# Mutating an antibody Fv against an acyl carrier protein

Target, an acyl carrier protein from Alphaproteobacteria: MDDEQFEKLVKVIRRTFAQPQLEISRHTTAADVPGWDSLSNLFLIMEIEASFGVSLSADELAQLPDMGALGDFIGSREPQ

Starting antibody Fv, heavy and light variable domains: VH: QVQLVQSGAEVKKPGSSVKVSCKASGGSISNYAISWVRQAPGQGLEWMGGISPLFGITNYAQKFQGRVTITADESTSTAYMELSSLRSEDTAVYYCARSWGLLPFGGNMYVWGQGTMVTVSS VL: QSVLTQPPSVSGAPGQRVTISCTGGNSNIIDGDFVHWYQQLPGAAPKLLIYGSNSRPSGVPDRFSGSQSGTSASLAITGLQADDEADYYCQSGDIIQKEAFFGGGTQLTVL

Predicted starting complex, target first:
């Protein structure tokens, strides 16, 4: 995922978790994001699907170790 | 292709209430947020509130808090906006709009209803 | 007035370029969220023109573009046409207050 698309993912994360100033890098993990729980996890999945036009399951998200891996997963599934 | 079809124009007296409907055709409303936006004659767009129908989560603009109620009926794919204690200043076109994502506010409104004119006069 | 500030009007000649600014007032609304732009032709419902600060929906020509930096966003229109005469609105959210805001609107005149 290129830097422009990664910045889009960063905004989706900030919006979902109501953290407008949260610093997010490709190495950021779920534990680094305040307020990540089962409900916000569902909101994040649906915001990602809406923003990128991809399909993402909760099991798939749970296996991704950081935001860089999430970005690469999204990029591999984006329509061309 | 998703379309939003709104209920027809209404003429109301001051102090009454109006309830405008917004039906989504060609898809469910469950996975998307619905916003309500009004526009008084010759004025700009004004966001009133929104709903995430899947969880029934709503947010209202501070200006309308206490007067507006936004609901959804998933079985009919219809959202509703009810505005109470109407004043002449509430004369406007009322739009519904569908946004990406589940958050009831701030999304990109990529599909709009045709608008419902509400006139408040004695 | 509006939490998001736009110039009330802009104008340009056919074929020229104009920009329309959208600036967050005393909050971090634009800095903390996406900015979307809408075109409203006379008598019509608004139409999404730019989303996610710089993306175009299908069917919007590439002479429309958006950008964002800090607390400001900009809509640029190149190759102005008479059909571009419309009102233009920016929209963003305050993700702490959980509200959306429109700018006050900008009337574009093609001279």
């Amino acid at each position: 995922m290129d830097d422009e698309q990664f910045e889009k993912l960063v905004k989706v994360i900030r919006r979902t978790f109501a953290q407008p100033q949260l610093e997010i890098s490709r190495h950021t993990t779920a534990a680094d994001v305040p307020g990540w729980d089962s409900l916000s996890n569902l909101f994040l999945i649906m915001e990602i699907e809406a923003s990128f036009g991809v399909s993402l399951s909760a099991d798939e998200l749970a296996q991704l170790p950081d935001m860089g891996a999430l970005g690469d997963f999204i990029g591999s599934r984006e329509p061309q | 292709q998703v379309q939003l079809v709104q209920s027809g124009a209404e003429v109301k007296k001051p102090g009454s209430s109006v309830k405008v409907s917004c039906k989504a055709s060609g898809g469910s409303i469950s996975n998307y947020a619905i916003s309500w936006v009004r526009q008084a004659p010759g004025q700009g767009l004004e966001w009133m509130g929104g709903i995430s129908p899947l969880f029934g989560i709503t947010n209202y603009a501070q200006k309308f808090q206490g007067r507006v109620t936004i609901t959804a009926d998933e079985s009919t794919s219809t959202a509703y906006m009810e505005l109470s204690s109407l004043r002449s200043e509430d004369t406007a076109v009322y739009y519904c709009a569908r946004s990406w994502g589940l958050l009831p506010f701030g999304g990109n409104m990529y599909v709009w209803g045709q608008g419902t004119m509400v006139t408040v006069s004695s | 007035q509006s939490v998001l500030t736009q110039p009330p009007s802009v104008s340009g000649a056919p074929g020229q370029r104009v920009t329309i600014s959208c600036t967050g007032g005393n909050s971090n609304i634009i800095d903390g969220d996406f900015v979307h732009w809408y075109q409203q032709l006379p008598g019509a419902a608004p139409k999404l023109l730019i989303y996610g600060s710089n993306s175009r929906p299908s069917g919007v020509p590439d002479r429309f573009s958006g950008s964002q930096s800090g607390t400001s966003a900009s809509l640029a229109i190149t190759g102005l046409q008479a059909d571009d005469e419309a009102d233009y609105y920016c929209q963003s959210g305050d993700i702490i207050q959980k509200e959306a805001f429109f700018g006050g609107g900008t009337q574009l005149t093609v001279l």

The site is mostly helical. It includes the target's basic Lys8, Lys11 and Arg15, a loop around Pro20, and a hydrophobic patch of Leu39, Leu42, Phe43 and Met46 near Glu47 and Ala50. The heavy chain covers the patch, while the light chain faces the basic residues and the loop.

All structures and binding outcomes here are computed predictions, and none comes from an experiment. Numbering is sequential along each chain. Each step mutates the reference, meaning the best design so far, and is compared with it.

## Step 1. Heavy-chain L54F and light-chain F34E

Heavy-chain Leu54 has no steady target contact, while light-chain Phe34 rests against the target's Lys8, Lys11 and Val12. Does the variant hold on as well as before?

Result: No, it is predicted to hold on less well, and the reference stays. No reliable pose emerges. Losing the aromatic packing may matter, but the two mutations cannot be separated.

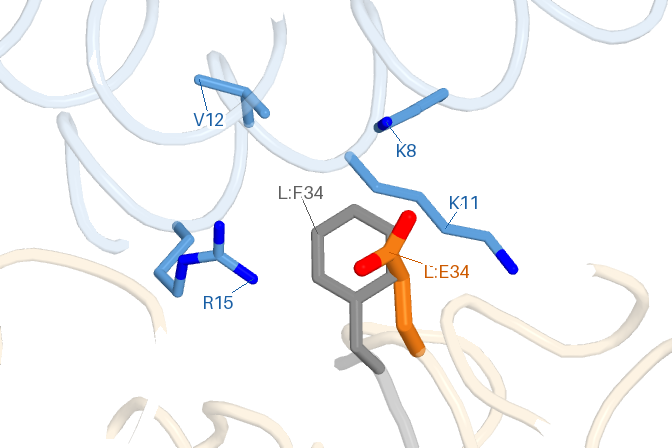
Light-chain F34E, with the old side chain gray, the new one orange, and target Lys8, Lys11, Val12 and Arg15 blue. Dashes in these pictures mark polar contacts in a single prediction; the text follows the consensus of the predictions, so the two can differ.

## Step 2. Heavy-chain S52L

Ser52, in CDR-H2, only grazes the target's Phe43. What is the consequence for binding?

Result: Reduced binding is predicted, so the mutation is dropped. The variant cannot be placed with confidence. Leucine may be too bulky here.

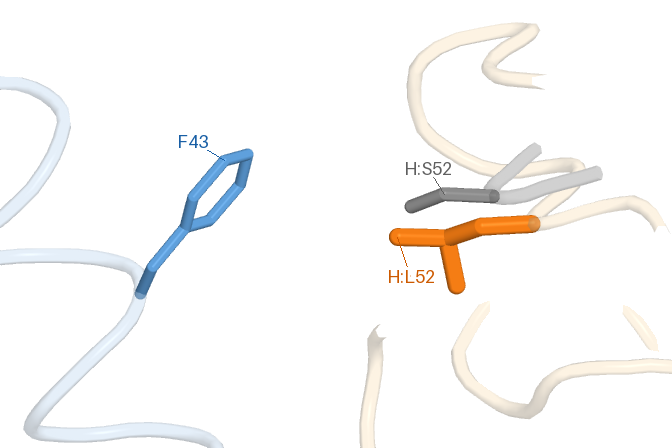
Heavy-chain S52L beside target Phe43.

## Step 3. Heavy-chain F55M and light-chain D33E

Heavy-chain Phe55 lies on the target's Leu39, Leu42 and Phe43, and light-chain Asp33 forms a salt bridge with its Arg15. Does the variant bind more tightly or more loosely?

Result: More loosely, by prediction, and neither mutation is kept. The pose is uncertain. Although hydrophobicity and charge are preserved, ring shape or side-chain length may matter.

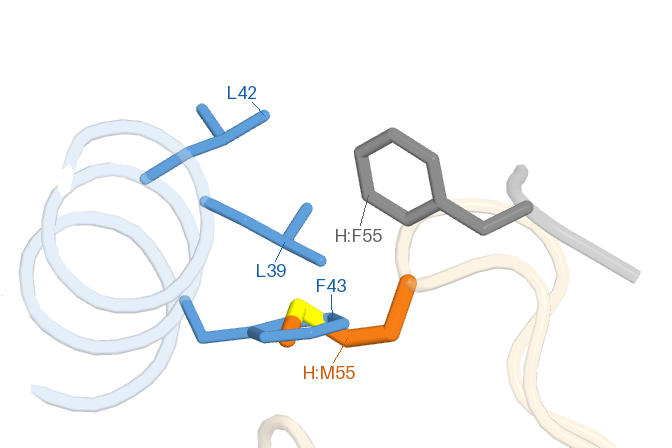
Heavy-chain F55M, laid onto the reference's pose, with target Leu39, Leu42 and Phe43.

## Step 4. Heavy-chain Y32R

Tyr32, in CDR-H1, makes no steady contact with the target. Might the variant be expected to bind more poorly?

Result: No, it is expected to bind far better and becomes the reference. Arg32 brushes the target's Met46, and light-chain Asp33 gains a backbone hydrogen bond to the target's Lys11. Attraction to the nearby target Glu49 is conceivable, but the contacts alone do not explain so large a gain.

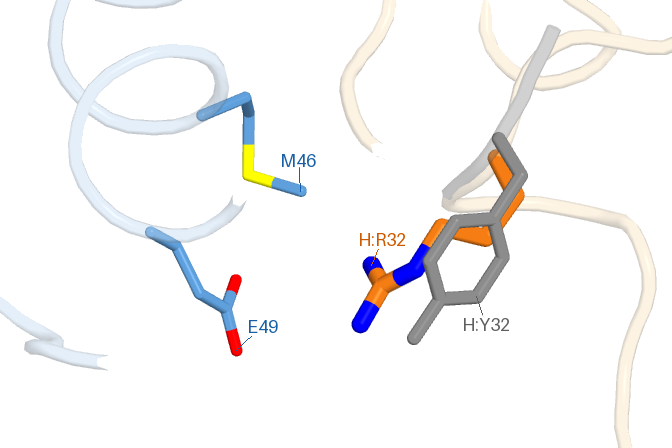
Heavy-chain Y32R with target Met46 and Glu49.

## Step 5. Heavy-chain S52L

The same mutation now meets a reference carrying heavy-chain Arg32, with Ser52 still grazing the target's Phe43. Gain, loss, or wash?

Result: A predicted loss, and serine stays. Leu52 gets no better grip on Phe43. Heavy-chain Trp100 gains a hydrogen bond to the target's Ala50 backbone, but heavy-chain Phe55, Leu102 and Leu103 lose packing on the target's Leu39, Phe43 and Glu47, respectively. The extra bulk probably displaces these neighbors.

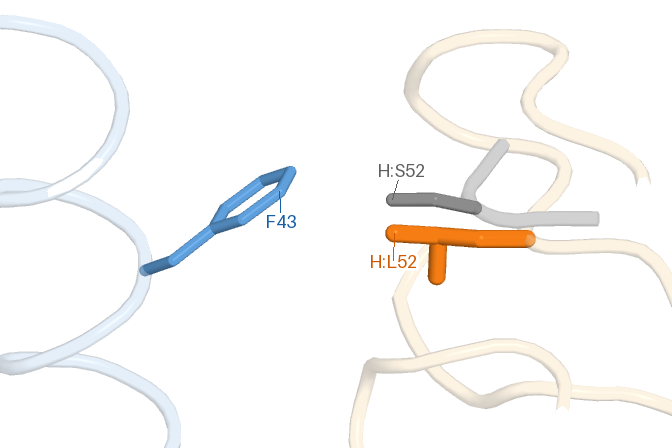
Heavy-chain S52L near target Phe43.

## Step 6. Heavy-chain W100L/L103I and light-chain D31E/G93D

In CDR-H3, Trp100 sits against the target's Ala50, and Leu103 against its Arg15, Phe43 and Glu47. Light-chain Asp31 and Gly93 have no steady contacts. Does the variant hold on as well as before?

Result: Yes, it is predicted to hold on even better, and all four mutations enter the reference. Heavy-chain Leu100 and Ile103 keep the same partners. Light-chain Glu31 skims the target's Lys11, and Asp93 forms a salt bridge with its Arg15. Better fit or charge pairing could contribute, but this step singles out neither.

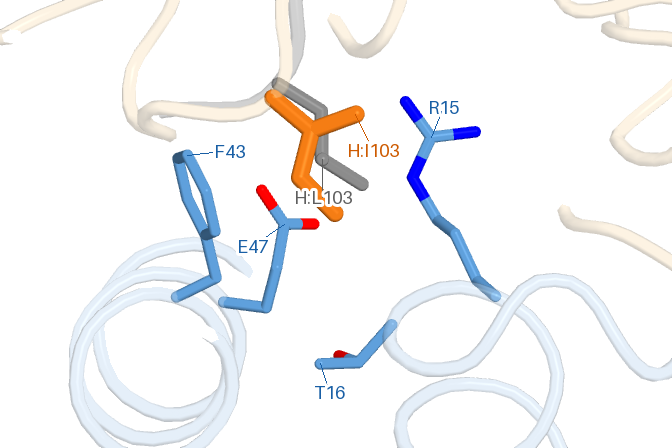
Heavy-chain L103I among target Arg15, Thr16, Phe43 and Glu47.

## Step 7. Light-chain F34N

Phe34, in CDR-L1, covers the target's Lys8, Lys11 and Val12. How does the mutation affect binding?

Result: Predicted binding falls, and the reference stands. Asn34 hydrogen-bonds to the Lys8 backbone and still meets Lys11, but leaves Val12. New contacts from light-chain Ile30, Tyr51 and Gly52 do not compensate. The carbon stems of the lysines probably favor a nonpolar partner.

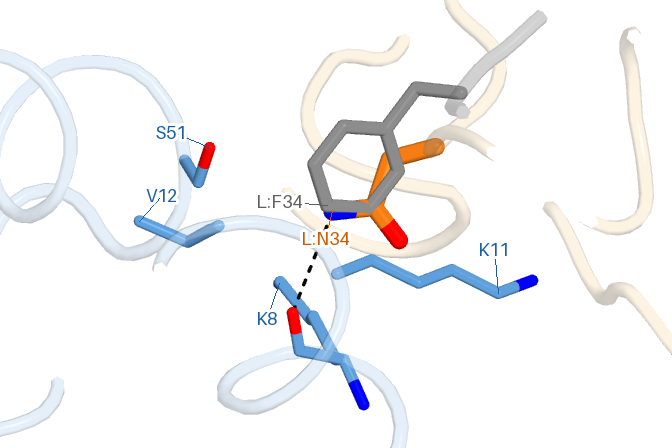
Light-chain F34N with target Lys8, Lys11, Val12 and Ser51.

## Step 8. Heavy-chain G101D/G106T and light-chain S27L/Y51G

Heavy-chain Gly101 lightly touches the target's Met46, Glu47 and Ala50, and Gly106 its Arg15. Light-chain Ser27 has no steady contact, while framework Tyr51 grazes the target's Ala50 and Ser51. Is binding tighter or looser?

Result: Far looser in the prediction, with no dependable pose, so all four are discarded. Replacing glycines may strain CDR-H3, and Asp101 could repel the target's Glu47, but no mutation can be blamed alone.

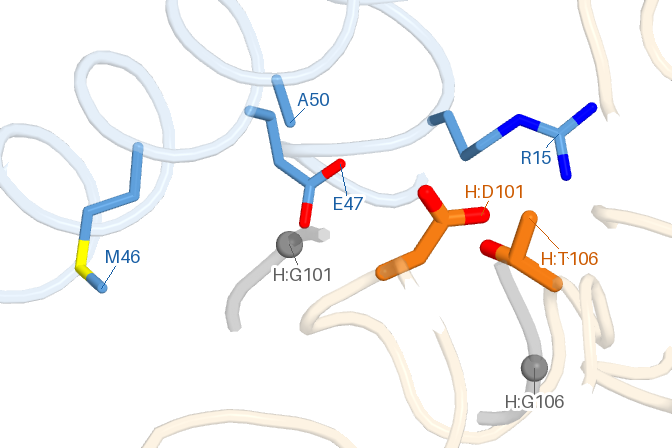
Heavy-chain G101D/G106T with target Arg15, Met46, Glu47 and Ala50.

## Step 9. Light-chain G32E/F34L

Gly32 has no steady contact, and Phe34 lies across the target's Lys8, Lys11 and Val12. Should we expect poorer binding?

Result: No, better binding is expected, and the pair joins the reference. Glu32 packs against the target's Pro20, while Leu34 retains both lysines. Light-chain Tyr51 settles onto the target's Ala50, and Gly52 and Asn54 gain hydrogen bonds to its Lys8 and Gln5. Leucine may let the light chain sit closer while staying nonpolar, though the pair shares the credit.

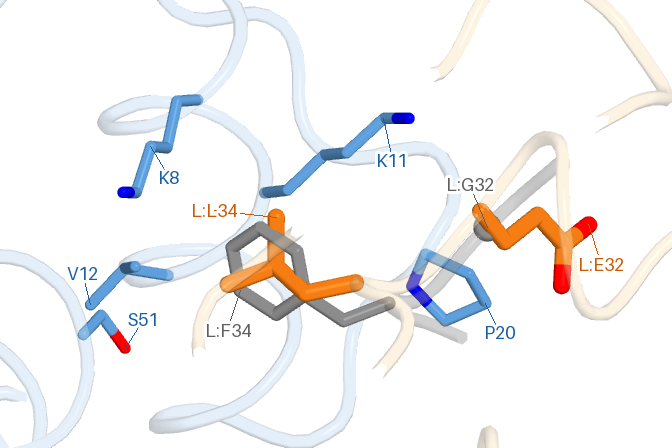
Light-chain G32E/F34L with target Lys8, Lys11, Val12, Pro20 and Ser51.

## Step 10. Light-chain Y51R

Tyr51 now rests on the target's Ala50, Ser51 and Gly53. Gain, loss, or wash?

Result: A computed loss, so tyrosine stays. Arg51 only skims those residues. Light-chain Ile95 picks up the target's Ala18, but heavy-chain Asn108 loses its hydrogen bond to the Ala50 backbone. A flat ring probably covers these small residues better than a flexible, charged chain.

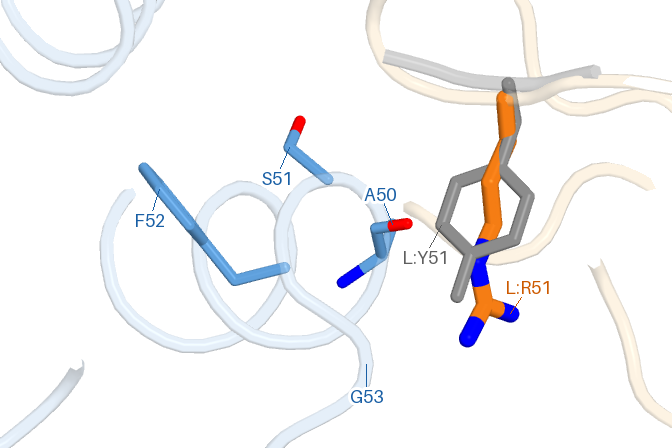
Light-chain Y51R with target Ala50, Ser51, Phe52 and Gly53.

## Step 11. Light-chain D93G

Asp93, in CDR-L3, forms a salt bridge with the target's Arg15, and this mutation restores the original glycine. Does the variant hold on as well as before?

Result: Yes, and even better by prediction, making it the reference. Gly93 has no steady contact, but heavy-chain Leu102 and Phe105 gain backbone hydrogen bonds to the target's Glu47 and Arg15, and light-chain Ile95 packs on its Ala18. The aspartate may have hindered these contacts, which suggests that step 6 owed its gain to the other mutations.

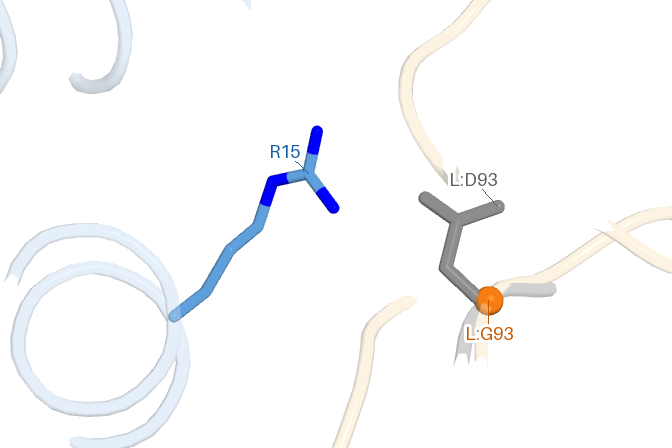
Light-chain D93G beside target Arg15.

## Step 12. Light-chain L34D/S55M

Leu34 lies against the target's Lys8 and Lys11. Ser55, in CDR-L2, hydrogen-bonds to its Lys8 and Ser51 backbone. What happens to binding?

Result: It is predicted to drop sharply, and neither mutation is kept. Asp34 pairs with the target's Arg15 and Ser51, and Met55 meets its Phe52, but their former contacts vanish. So do those of heavy-chain Phe105 with Arg15, light-chain Ile30 with Lys11, and light-chain Glu32 with Pro20. Either mutation could be shifting the light chain's seating.

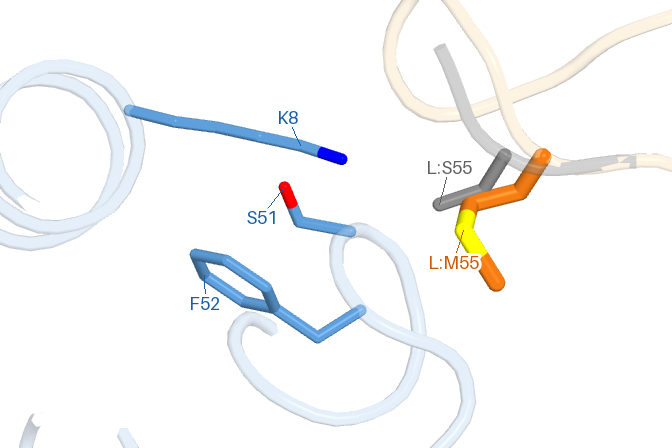
Light-chain S55M with target Lys8, Ser51 and Phe52.

## Step 13. Heavy-chain F105Y/G107D

Phe105 makes a backbone hydrogen bond to the target's Arg15, which Gly107 just touches. Does the variant bind more tightly or more loosely?

Result: Neither; predicted binding is about the same, and the reference stays. Asp107 forms a salt bridge with Arg15 but sits near the target's like-charged Glu47. Tyr105 has no steady contact, and heavy-chain Arg32 loses its packing on the target's Met46. The gains and costs plausibly cancel.

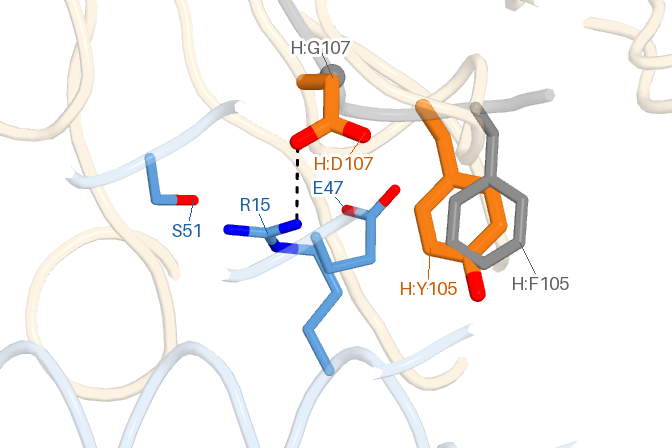
Heavy-chain F105Y/G107D with target Arg15, Glu47 and Ser51.

## Step 14. Light-chain D33G

Asp33, in CDR-L1, holds a salt bridge to the target's Arg15. Might the variant bind more poorly?

Result: Yes, poorer binding is expected, so aspartate stays. Gly33 and light-chain Glu31 make backbone hydrogen bonds to the target's Lys11, but the salt bridge is gone. Light-chain Ile30 and Glu32 also lose hold of the target's Lys11 and Pro20. Asp33 probably helps anchor the loop.

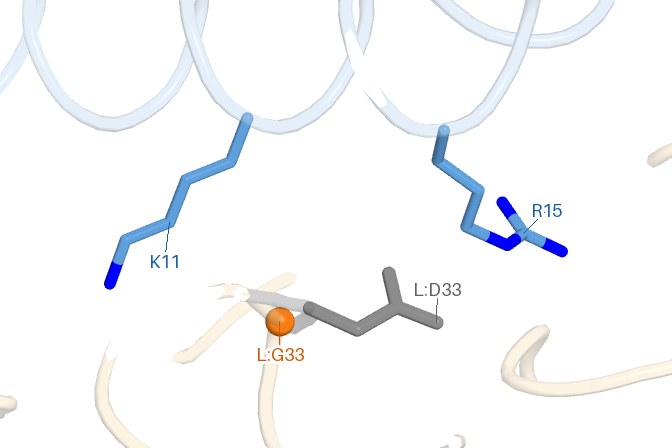
Light-chain D33G with target Lys11 and Arg15.

## Step 15. Heavy-chain P53A

Pro53, in CDR-H2, has no steady target contact. Gain, loss, or wash?

Result: A predicted wash, leaving the reference unchanged. Ala53 also stays clear of the target, although heavy-chain Ile57 gains packing on its Phe43. The loop apparently tolerates either residue.

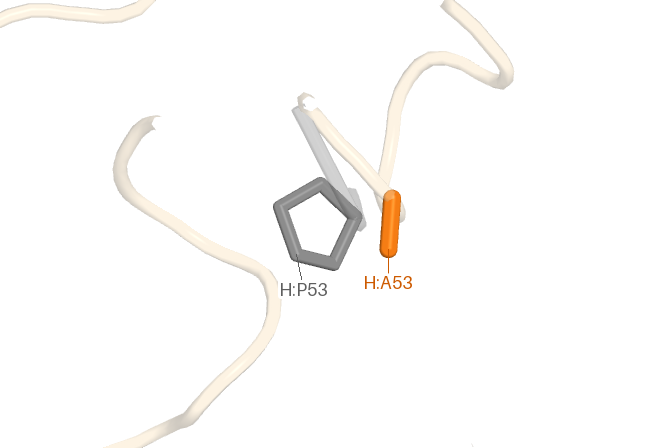
Heavy-chain P53A, with no target residue near enough to be drawn.

## Step 16. Heavy-chain G106Q

Gly106, in CDR-H3, makes only glancing contact with the target's Arg15. Does the variant hold on as well as before?

Result: No, it is predicted to hold on less well and is dropped. Gln106 packs on Arg15 and hydrogen-bonds to both it and the target's Glu47. However, heavy-chain Phe105 loses its backbone bond to Arg15, and light-chain Glu32 leaves the target's Pro20. A side chain here may crowd the loop, consistent with step 8.

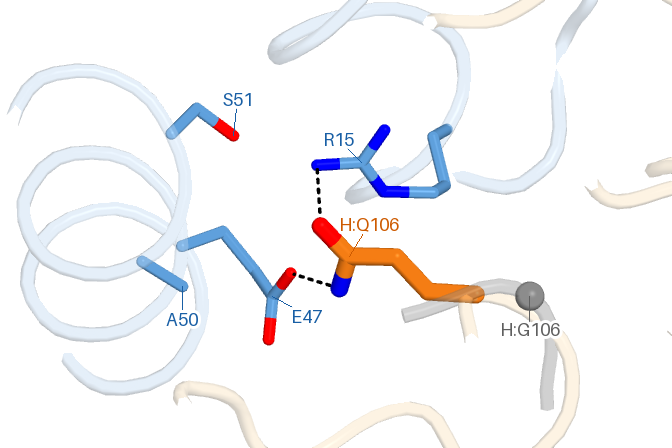
Heavy-chain G106Q with target Arg15, Glu47, Ala50 and Ser51.

## The best design

The best design is the reference from step 11: VH: QVQLVQSGAEVKKPGSSVKVSCKASGGSISNRAISWVRQAPGQGLEWMGGISPLFGITNYAQKFQGRVTITADESTSTAYMELSSLRSEDTAVYYCARSLGLIPFGGNMYVWGQGTMVTVSS VL: QSVLTQPPSVSGAPGQRVTISCTGGNSNIIEEDLVHWYQQLPGAAPKLLIYGSNSRPSGVPDRFSGSQSGTSASLAITGLQADDEADYYCQSGDIIQKEAFFGGGTQLTVL

It carries heavy-chain Y32R/W100L/L103I and light-chain D31E/G32E/F34L. It is predicted to bind far better than the start, with a confidently modelled interface.

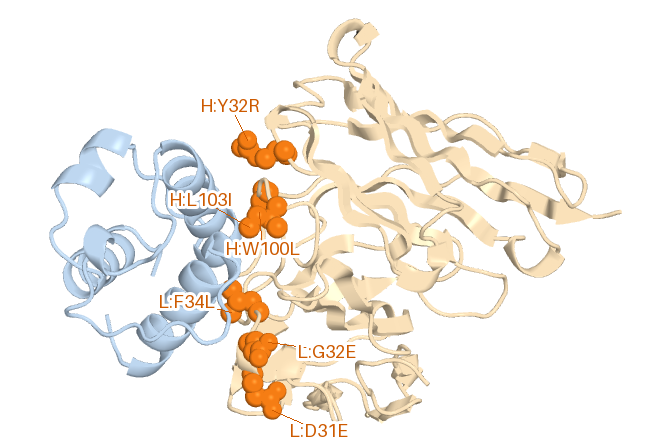
The final complex, with the target pale blue, the binder pale orange, and side chains that differ from the start as orange spheres.

## What this target wants

The predictions favor nonpolar heavy-chain residues over the target's hydrophobic surface: Phe55 and Leu102 around Leu42 and Phe43, Ile103 between Phe43 and Arg15, and Leu100 on Ala50. Heavy-chain Arg32, beside the target's Met46, gives the largest predicted gain from a single mutation.

On the light chain, they favor acidic Asp33 against the target's Arg15, nonpolar Leu34 against its Lys8 and Lys11, and aromatic Tyr51 over its Ala50 and Ser51. Light-chain Glu32, Ile95 and Ile96 surround the target's Pro20, while Asn54 and Ser55 supply hydrogen bonds around its Lys8.

They disfavor bulk at heavy-chain 52 and 106, polar or acidic residues at light-chain 34, and aspartate at light-chain 93. Above all, they favor preserving the existing packing and backbone hydrogen bonds, since an extra salt bridge to the target's Arg15 does not by itself improve predicted binding.